Researcher: How does an antibody grip a surface where exposed hydrophobic side chains lie among acidic and basic ones? It has to cover the greasy parts without stranding the charges. The site is on a MoaF-related domain-containing protein from Enterobacterales, and the binder is an Fv.

Target: MHSNIYPFVYKAYVFDYDGFVARVTFISETEINFEVLFGPAKGSVGNATYSTQQVSETQYLITWQEEDGGTVVHLDDFVKGQSYSHYTNARHEFFVMNGSICEVIA

Starting design: VH: EVQLVESGGGLVQPGGSLRLSCAASGYTSSIDILHWVRQAPGKGLEWVGYNLLASGKTNYNEKFKGRFTISSDKSKNTAYLQMNSLRAEDTAVYYCSRLSLERIEEYWGQGTLVTVSS VL: DIQMTQSPSSLSASVGDRVTITCRASQAIGNGLAWYQQKPGKAPKLLIYSASNLYTGVPSRFSGSGSGTDFTLTISSLQPEDFATYYCQELFGVPFTFGQGTKVEIK

Computed backbone of the complex, before any changes:
């Protein structure tokens, strides 16, 4: 029974942050697969455990940590197709990005 | 196999307009990225912009913004570069390049020549 | 915008030589760099993506290294078909800037 799951679960999306392009598949309520399709680290694939915090009617904070310690925080609006991403990598470099979300077939 | 064919190049006077086309044949996907790249005679490569075909999102080299418009028609599997207010320095071979994001495969057309001469 | 400076602008080499081409970015770009080969009258061909990953079908004599601002393309034993112009391109951020190119000529 999945009557109260978030709308993005079991779906795949392409995130485009002005040329940094990644696909994220929300495999379950807690697991994602990501693949970097274009830009730095193109061809990288990984799985992560994510958490979600709904912060408005259409906006979600979606957060995960990568195996190397990199930290990803998204503010995502799947209705408007807008995403903000704050990423700190294992070297403590900090990236602030915004871009688009488009649903794709997994 | 994927083929890309650019068309629409030719001779145009300064101030004129041209629309270039990039038609794809063979298997492609909707999540591909299509780039436009140009090369002036005897010069290096210059990135013009891209179209992420899944969303229709475009990005441009700022030097062309306002004069060049990138678009696509999914039903025809064709991308377009609309060039307005052309200048002599826009003379170049224009290439389209398509990155298949499902297979990490990159395809290039053979280019179409645009000559802007008074 | 990020500026990409290639060295040398041209070089002459013999078949069998080890050839090294460098590319320097005006700011750190992580591993967001590609190398292309172009022969006269032809479209560019991708050799290396993400600084060091060999593109499918590219011979293993080609390799890429570096991160940050300094990158190198190496041809371990130059072959007759390798005489061409080589370009680096940053893929860190729009606009995706190419270096000015390095022409590799037969000695």
């Amino acid at each position: 029974m999945h009557s109260n799951i978030y709308p993005f679960v079991y779906k795949a999306y392409v995130f485009d942050y002005d040329g940094f392009v990644a696909r994220v598949t929300f495999i379950s309520e807690t697991e994602i697969n990501f693949e970097v399709l274009f830009g730095p680290a193109k061809g990288s694939v990984g799985n992560a455990t994510y958490s979600t915090q709904q912060v408005s009617e259409t906006q979600y904070l979606i957060t995960w940590q990568e195996e190397d310690g990199g930290t990803v925080v998204h503010l995502d609006d799947f209705v408007k197709g807008q995403s903000y991403s704050h990423y700190t990598n294992a070297r403590h470099e900090f990236f602030v990005m915004n871009g688009s979300i488009c649903e794709v077939i997994a | 196999e994927v083929q890309l064919v650019e068309s629409g190049g030719g001779l145009v006077q300064p101030g004129g307009s041209l629309r270039l086309s990039c038609a794809a044949s063979g298997y492609t996907s909707s999540i591909d990225i299509l780039h436009w790249v140009r090369q002036a005679p005897g010069k290096g490569l210059e990135w013009v912009g891209y179209n992420l075909l899944a969303s229709g999102k475009t990005n441009y080299n700022e030097k062309f913004k306002g004069r060049f418009t990138i678009s696509s028609d999914k039903s025809k599997n064709t991308a377009y570069l609309q060039m307005n207010s052309l200048r002599a320095e826009d003379t170049a071979v224009y290439y389209c390049s398509r990155l298949s994001l499902e297979r990490i495969e990159e395809y290039w057309g053979q280019g179409t020549l645009v000559t802007v001469s008074s | 915008d990020i500026q990409m400076t290639q060295s040398p602008s041209s070089l002459s080499a013999s078949v069998g030589d080890r050839v090294t081409i460098t590319c320097r970015a005006s700011q750190a770009i992580g591993n967001g760099l590609a190398w292309y080969q172009q022969k006269p009258g032809k479209a560019p061909k991708l050799l290396i993506y993400s600084a060091s990953n060999l593109y499918t079908g590219v011979p293993s004599r080609f390799s890429g290294s570096g991160s940050g601002t300094d990158f190198t393309l190496t041809i371990s034993s130059l072959q007759p078909e390798d005489f061409a112009t080589y370009y680096c391109q940053e893929l860190f951020g729009v606009p995706f800037t190419f270096g000015q190119g390095t022409k590799v000529e037969i000695k």

Modeller: The structures and the verdicts on binding all come from computation, with no experiment behind them. Numbering is sequential along each chain; H: and L: mark the binder's heavy and light chains, and unprefixed residues are the target's. Each variant is compared with its parent, the best design so far.

Researcher: What does L:F96Y do in CDR-L3?

Modeller: Predicted affinity falls. The phenylalanine rests on G19 and F38. Tyrosine keeps both contacts and hydrogen-bonds to the G19 backbone, while the heavy chain gains contacts elsewhere. These gains don't explain the loss, though partly burying a hydroxyl may cost more than its bond repays.

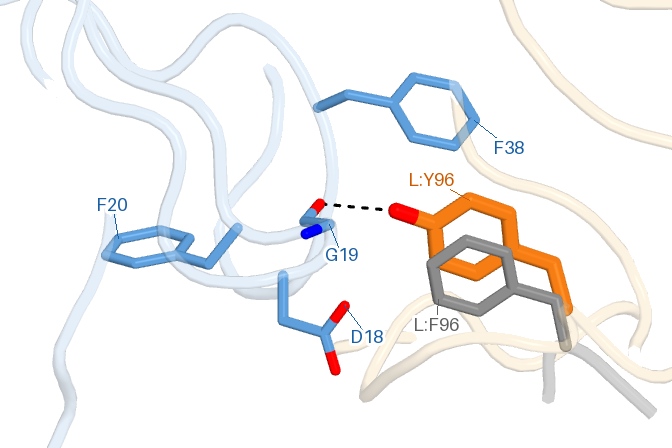
L:F96Y near D18, G19, F20 and F38, with the old side chain gray, the new one orange and target residues blue. Only one of the repeated predictions is pictured each time, with dashes for its possible hydrogen bonds; a bond that most other predictions lack is treated as absent in the text.

Researcher: And H:Y50T, in CDR-H2?

Modeller: It comes out far behind in the prediction. The tyrosine lies against G19 and hydrogen-bonds to both its backbone and D16. With threonine, the complex cannot be placed with confidence. It keeps a hydroxyl, but presumably lacks the reach that the ring provides.

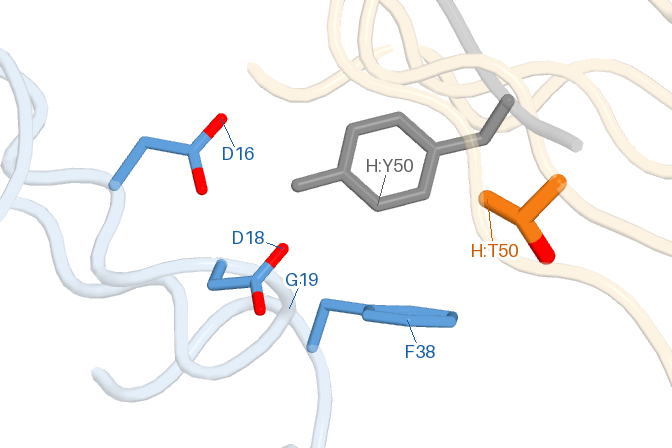
H:Y50T with D16, D18, G19 and F38.

Researcher: What about H:L52N, in the same loop?

Modeller: That is predicted to diminish binding. Leucine packs against D16, whereas asparagine hydrogen-bonds to it. D16 already has polar partners in H:Y50 and H:K57, so a third may be worth less than leucine's close fit.

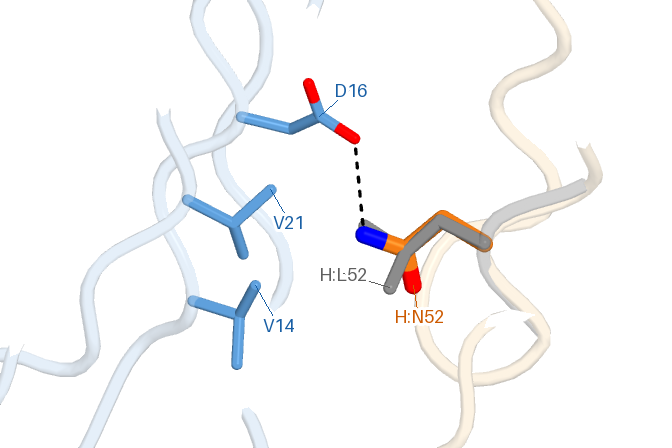
H:L52N with V14, D16 and V21.

Researcher: How does H:L99D fare in CDR-H3?

Modeller: Predicted affinity rises, making this the parent. Leucine touches F38 and K42, while aspartate retains only F38. An acid near K42 is plausibly helpful, although their salt bridge appears only in later designs.

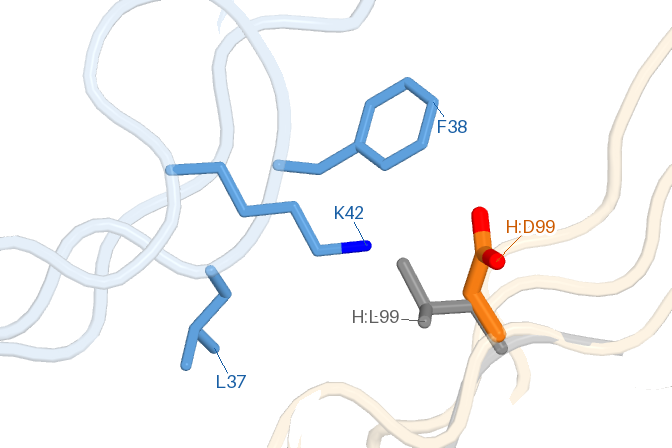
H:L99D with L37, F38 and K42.

Researcher: What happens with L:G30L, in CDR-L1?

Modeller: It is computed to be favorable and is carried forward. Glycine makes no lasting contact, but leucine reaches P40 and F95, and H:I31 picks up L37. Covering those two nonpolar rings is the likely benefit.

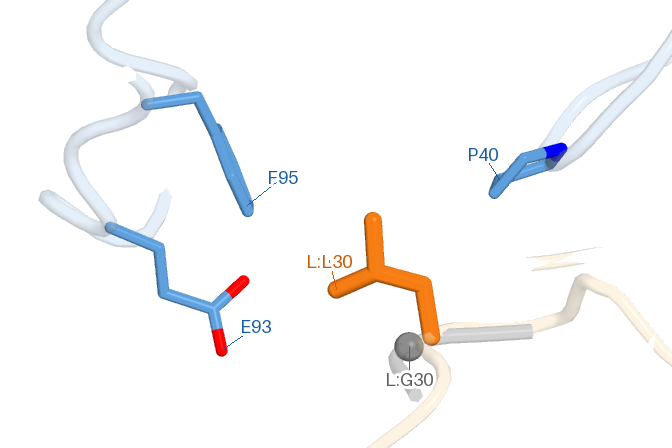
L:G30L with P40, E93 and F95.

Researcher: Suppose H:H35W, H:Y50K, H:L101I and L:S50D go in together?

Modeller: Predicted affinity falls sharply. H:K50 forms a salt bridge with D16, bonds to the D18 backbone and touches F38, but the tyrosine's hold on G19 is gone. H:W35 and H:I101 keep their predecessors' contacts with F38 and L37, and L:D50 shifts its backbone bond from K42 to A41. H:I31 loses V14, and H:D99 loses F38. Given the threonine result, I suspect the missing tyrosine, but this variant cannot isolate it.

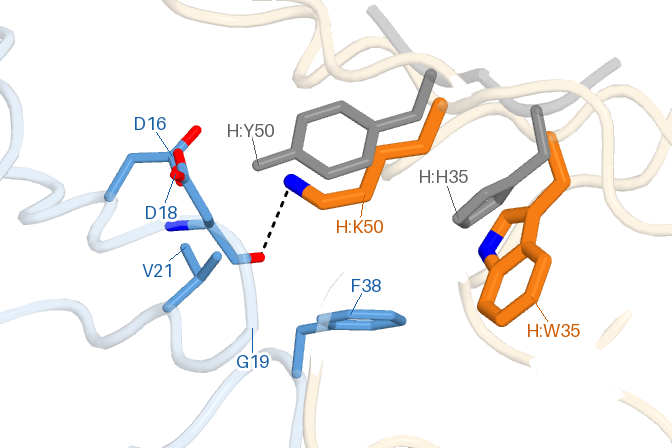
H:Y50K and H:H35W with D16, D18, G19, V21 and F38.

Researcher: What about H:I33L with H:S100D and L:V94L?

Modeller: The trio comes out ahead in the prediction and becomes the parent. In CDR-H1, H:L33 stays on F38, and CDR-H3 position H:100 has no regular target contact with either side chain. In CDR-L3, the longer L:L94 packs against D18, which valine only grazes. H:L101 gains F38, while H:I31 lets go of L37. Snugger packing could account for it, though no single mutation can be credited.

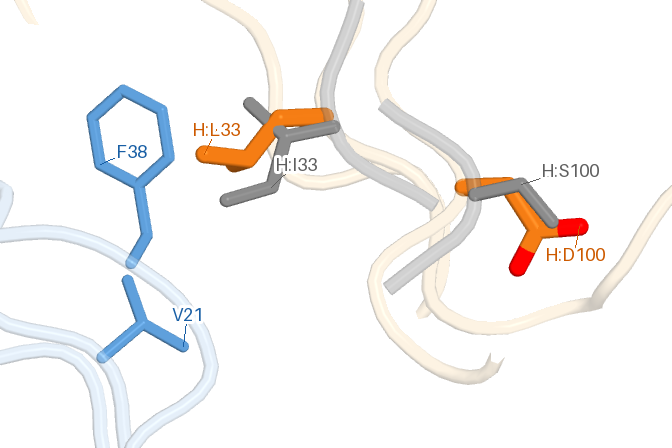
H:I33L and H:S100D with V21 and F38.

Researcher: Does L:N31D in CDR-L1 make a difference?

Modeller: Predicted affinity is essentially unchanged, so the parent stays. Aspartate preserves asparagine's hydrogen bond to the A41 backbone and adds contact with P40, and H:I104 meets K42. Either of these similarly sized side chains seems able to make the bond.

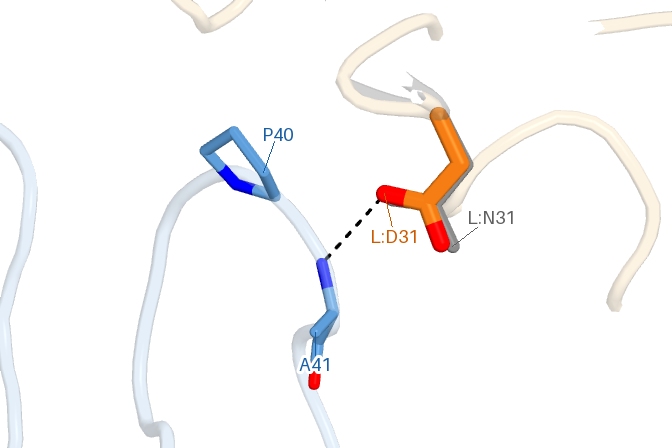
L:N31D with P40 and A41.

Researcher: How about combining H:S55E, H:D99T, L:L30M and L:L91V?

Modeller: The set is computed to be unfavorable. H:E55 keeps serine's contact with C102 and bonds to S100, but brings negative charge close to D16. H:T99 gives up the aspartate's salt bridge to K42 and scarcely reaches F38. The H:K57 bridge to D18 and the H:E102 bridge to R23 also vanish. L:M30 still covers P40 and F95, and L:V91 keeps F38 while adding G39. Poorer charge pairing is a reasonable inference, with the individual contributions unresolved.

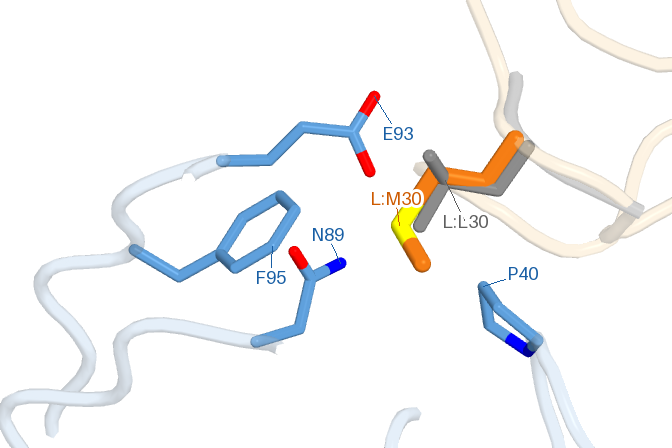
L:L30M with P40, N89, E93 and F95.

Researcher: What does H:N59Y do in CDR-H2?

Modeller: It comes out behind in the prediction. Asparagine only brushes D16, D18 and G19. Tyrosine presses against both aspartates, and H:K57 loses its salt bridge to D16. The ring may be crowding out a more valuable charge pair.

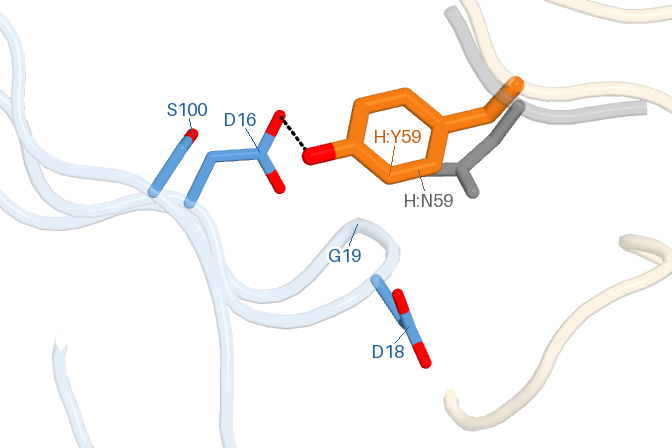
H:N59Y with D16, D18, G19 and S100.

Researcher: And L:N53K, in CDR-L2?

Modeller: The prediction is about level, and the parent stands. Asparagine hardly reaches K42, whereas lysine hydrogen-bonds to its backbone. Restraining a flexible side chain near another positive charge might cancel the benefit.

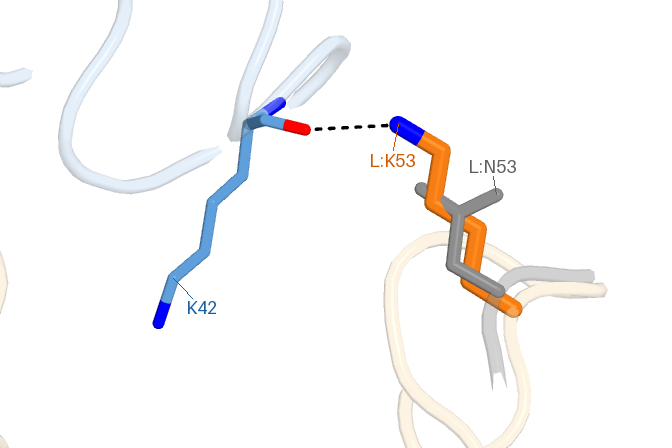
L:N53K with K42.

Researcher: What comes of H:L52F, L:N31L and L:G32A together?

Modeller: They are predicted to diminish binding greatly. H:F52 contacts V14 in place of D16, and H:K57 loses both its salt bridge and its backbone bond to D16. L:L31 has no side-chain group to bond with A41 and loses steady contact, while H:D99's bridge to K42 disappears. L:A32 packs on P40, which glycine only skims. Added nonpolar contact apparently cannot repay the polar losses, whichever mutation causes most of them.

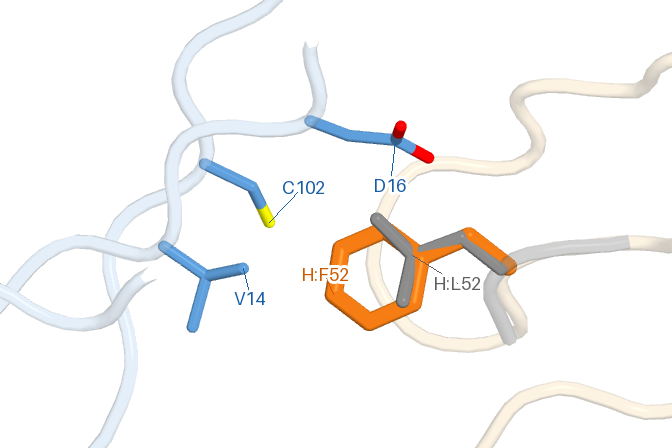
H:L52F with V14, D16 and C102.

Researcher: What if H:D32S and H:A54I accompany L:N31D and L:N53K?

Modeller: This combination is predicted to boost binding and becomes the parent. In CDR-H2, isoleucine packs on C102 and V104, which alanine barely reaches. H:32, in CDR-H1, has no steady contact before or after. The light-chain mutations repeat their contacts with P40, A41 and K42, and L:F92 gains P40. Since each of those mutations is neutral alone, the isoleucine's hydrophobic contact is an attractive explanation, but removing H:D32's charge or a joint effect could also matter.

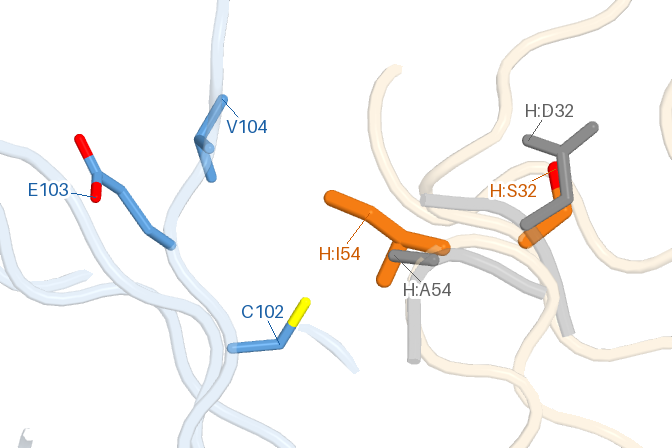
H:A54I and H:D32S with C102, E103 and V104.

Researcher: How do H:L101S, L:Y49P, L:L91G and L:F92E fare as a group?

Modeller: Predicted affinity falls a long way. H:S101 still touches L37 and F38, but with a smaller, polar side chain. Proline at framework position L:49 abandons K42. In CDR-L3, L:G91 loses F38 and L:E92 loses F95, keeping only P40. H:K57 also releases D16. Stripping so much hydrophobic cover probably hurts, though the blame cannot be divided.

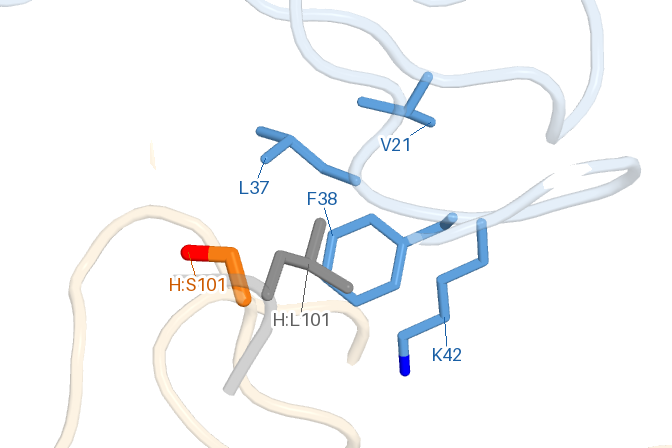
H:L101S with V21, L37, F38 and K42.

Researcher: And L:Y49F by itself?

Modeller: It is computed to be about neutral and is not kept. Both rings lie against K42, suggesting that the hydroxyl contributes little.

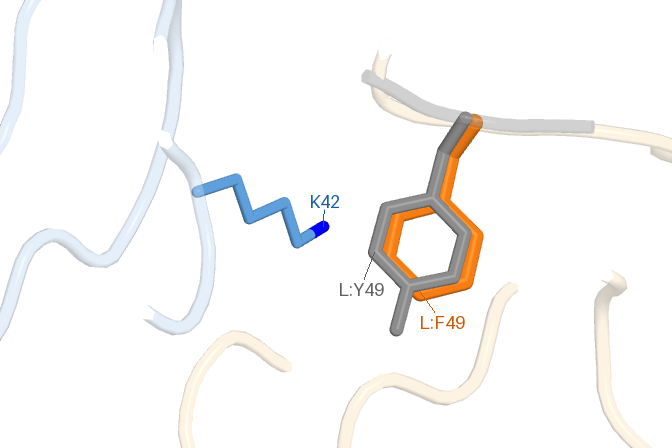
L:Y49F with K42.

Researcher: Which design is best overall?

Modeller: The one carrying H:D32S, H:I33L, H:A54I, H:L99D, H:S100D, L:G30L, L:N31D, L:N53K and L:V94L. Its predicted affinity is far above the starting design's, and its interface is modelled with confidence.

Its sequence: VH: EVQLVESGGGLVQPGGSLRLSCAASGYTSSISLLHWVRQAPGKGLEWVGYNLLISGKTNYNEKFKGRFTISSDKSKNTAYLQMNSLRAEDTAVYYCSRDDLERIEEYWGQGTLVTVSS VL: DIQMTQSPSSLSASVGDRVTITCRASQAILDGLAWYQQKPGKAPKLLIYSASKLYTGVPSRFSGSGSGTDFTLTISSLQPEDFATYYCQELFGLPFTFGQGTKVEIK

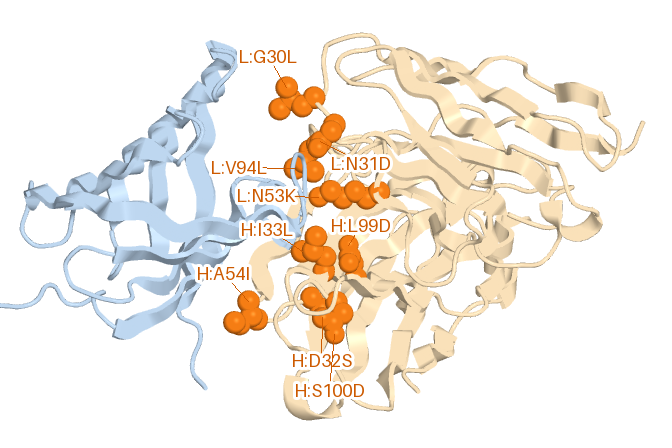
The whole final complex, with the target pale blue, the binder pale orange and side chains that differ from the start as orange spheres.

Researcher: So what does this target want from a binder?

Modeller: The predictions favor hydrophobic cover held in place by specific polar contacts. F38 is surrounded by H:L33, H:L101, L:L91 and L:F96. L:L30 and L:F92 cover P40 and F95, while H:I31 and H:I54 take the patch formed by V14, C102 and V104.

At the acidic loop, they favor tyrosine at H:50 for D16 and G19, leucine at H:52, and lysine at H:57 to pair with D16 and D18. K42 suits an acid at H:99 and an aromatic ring at L:49, R23 pairs with H:E102, and the A41 backbone accepts asparagine or aspartate at L:31.

They argue against replacing H:Y50, crowding D16 with extra bulk or negative charge, and shrinking the hydrophobic side chains around F38, although some of that evidence comes from combined mutations. An added hydrogen bond is no guarantee either: L:F96Y, H:L52N and L:N53K each make one, and none alone raises predicted affinity.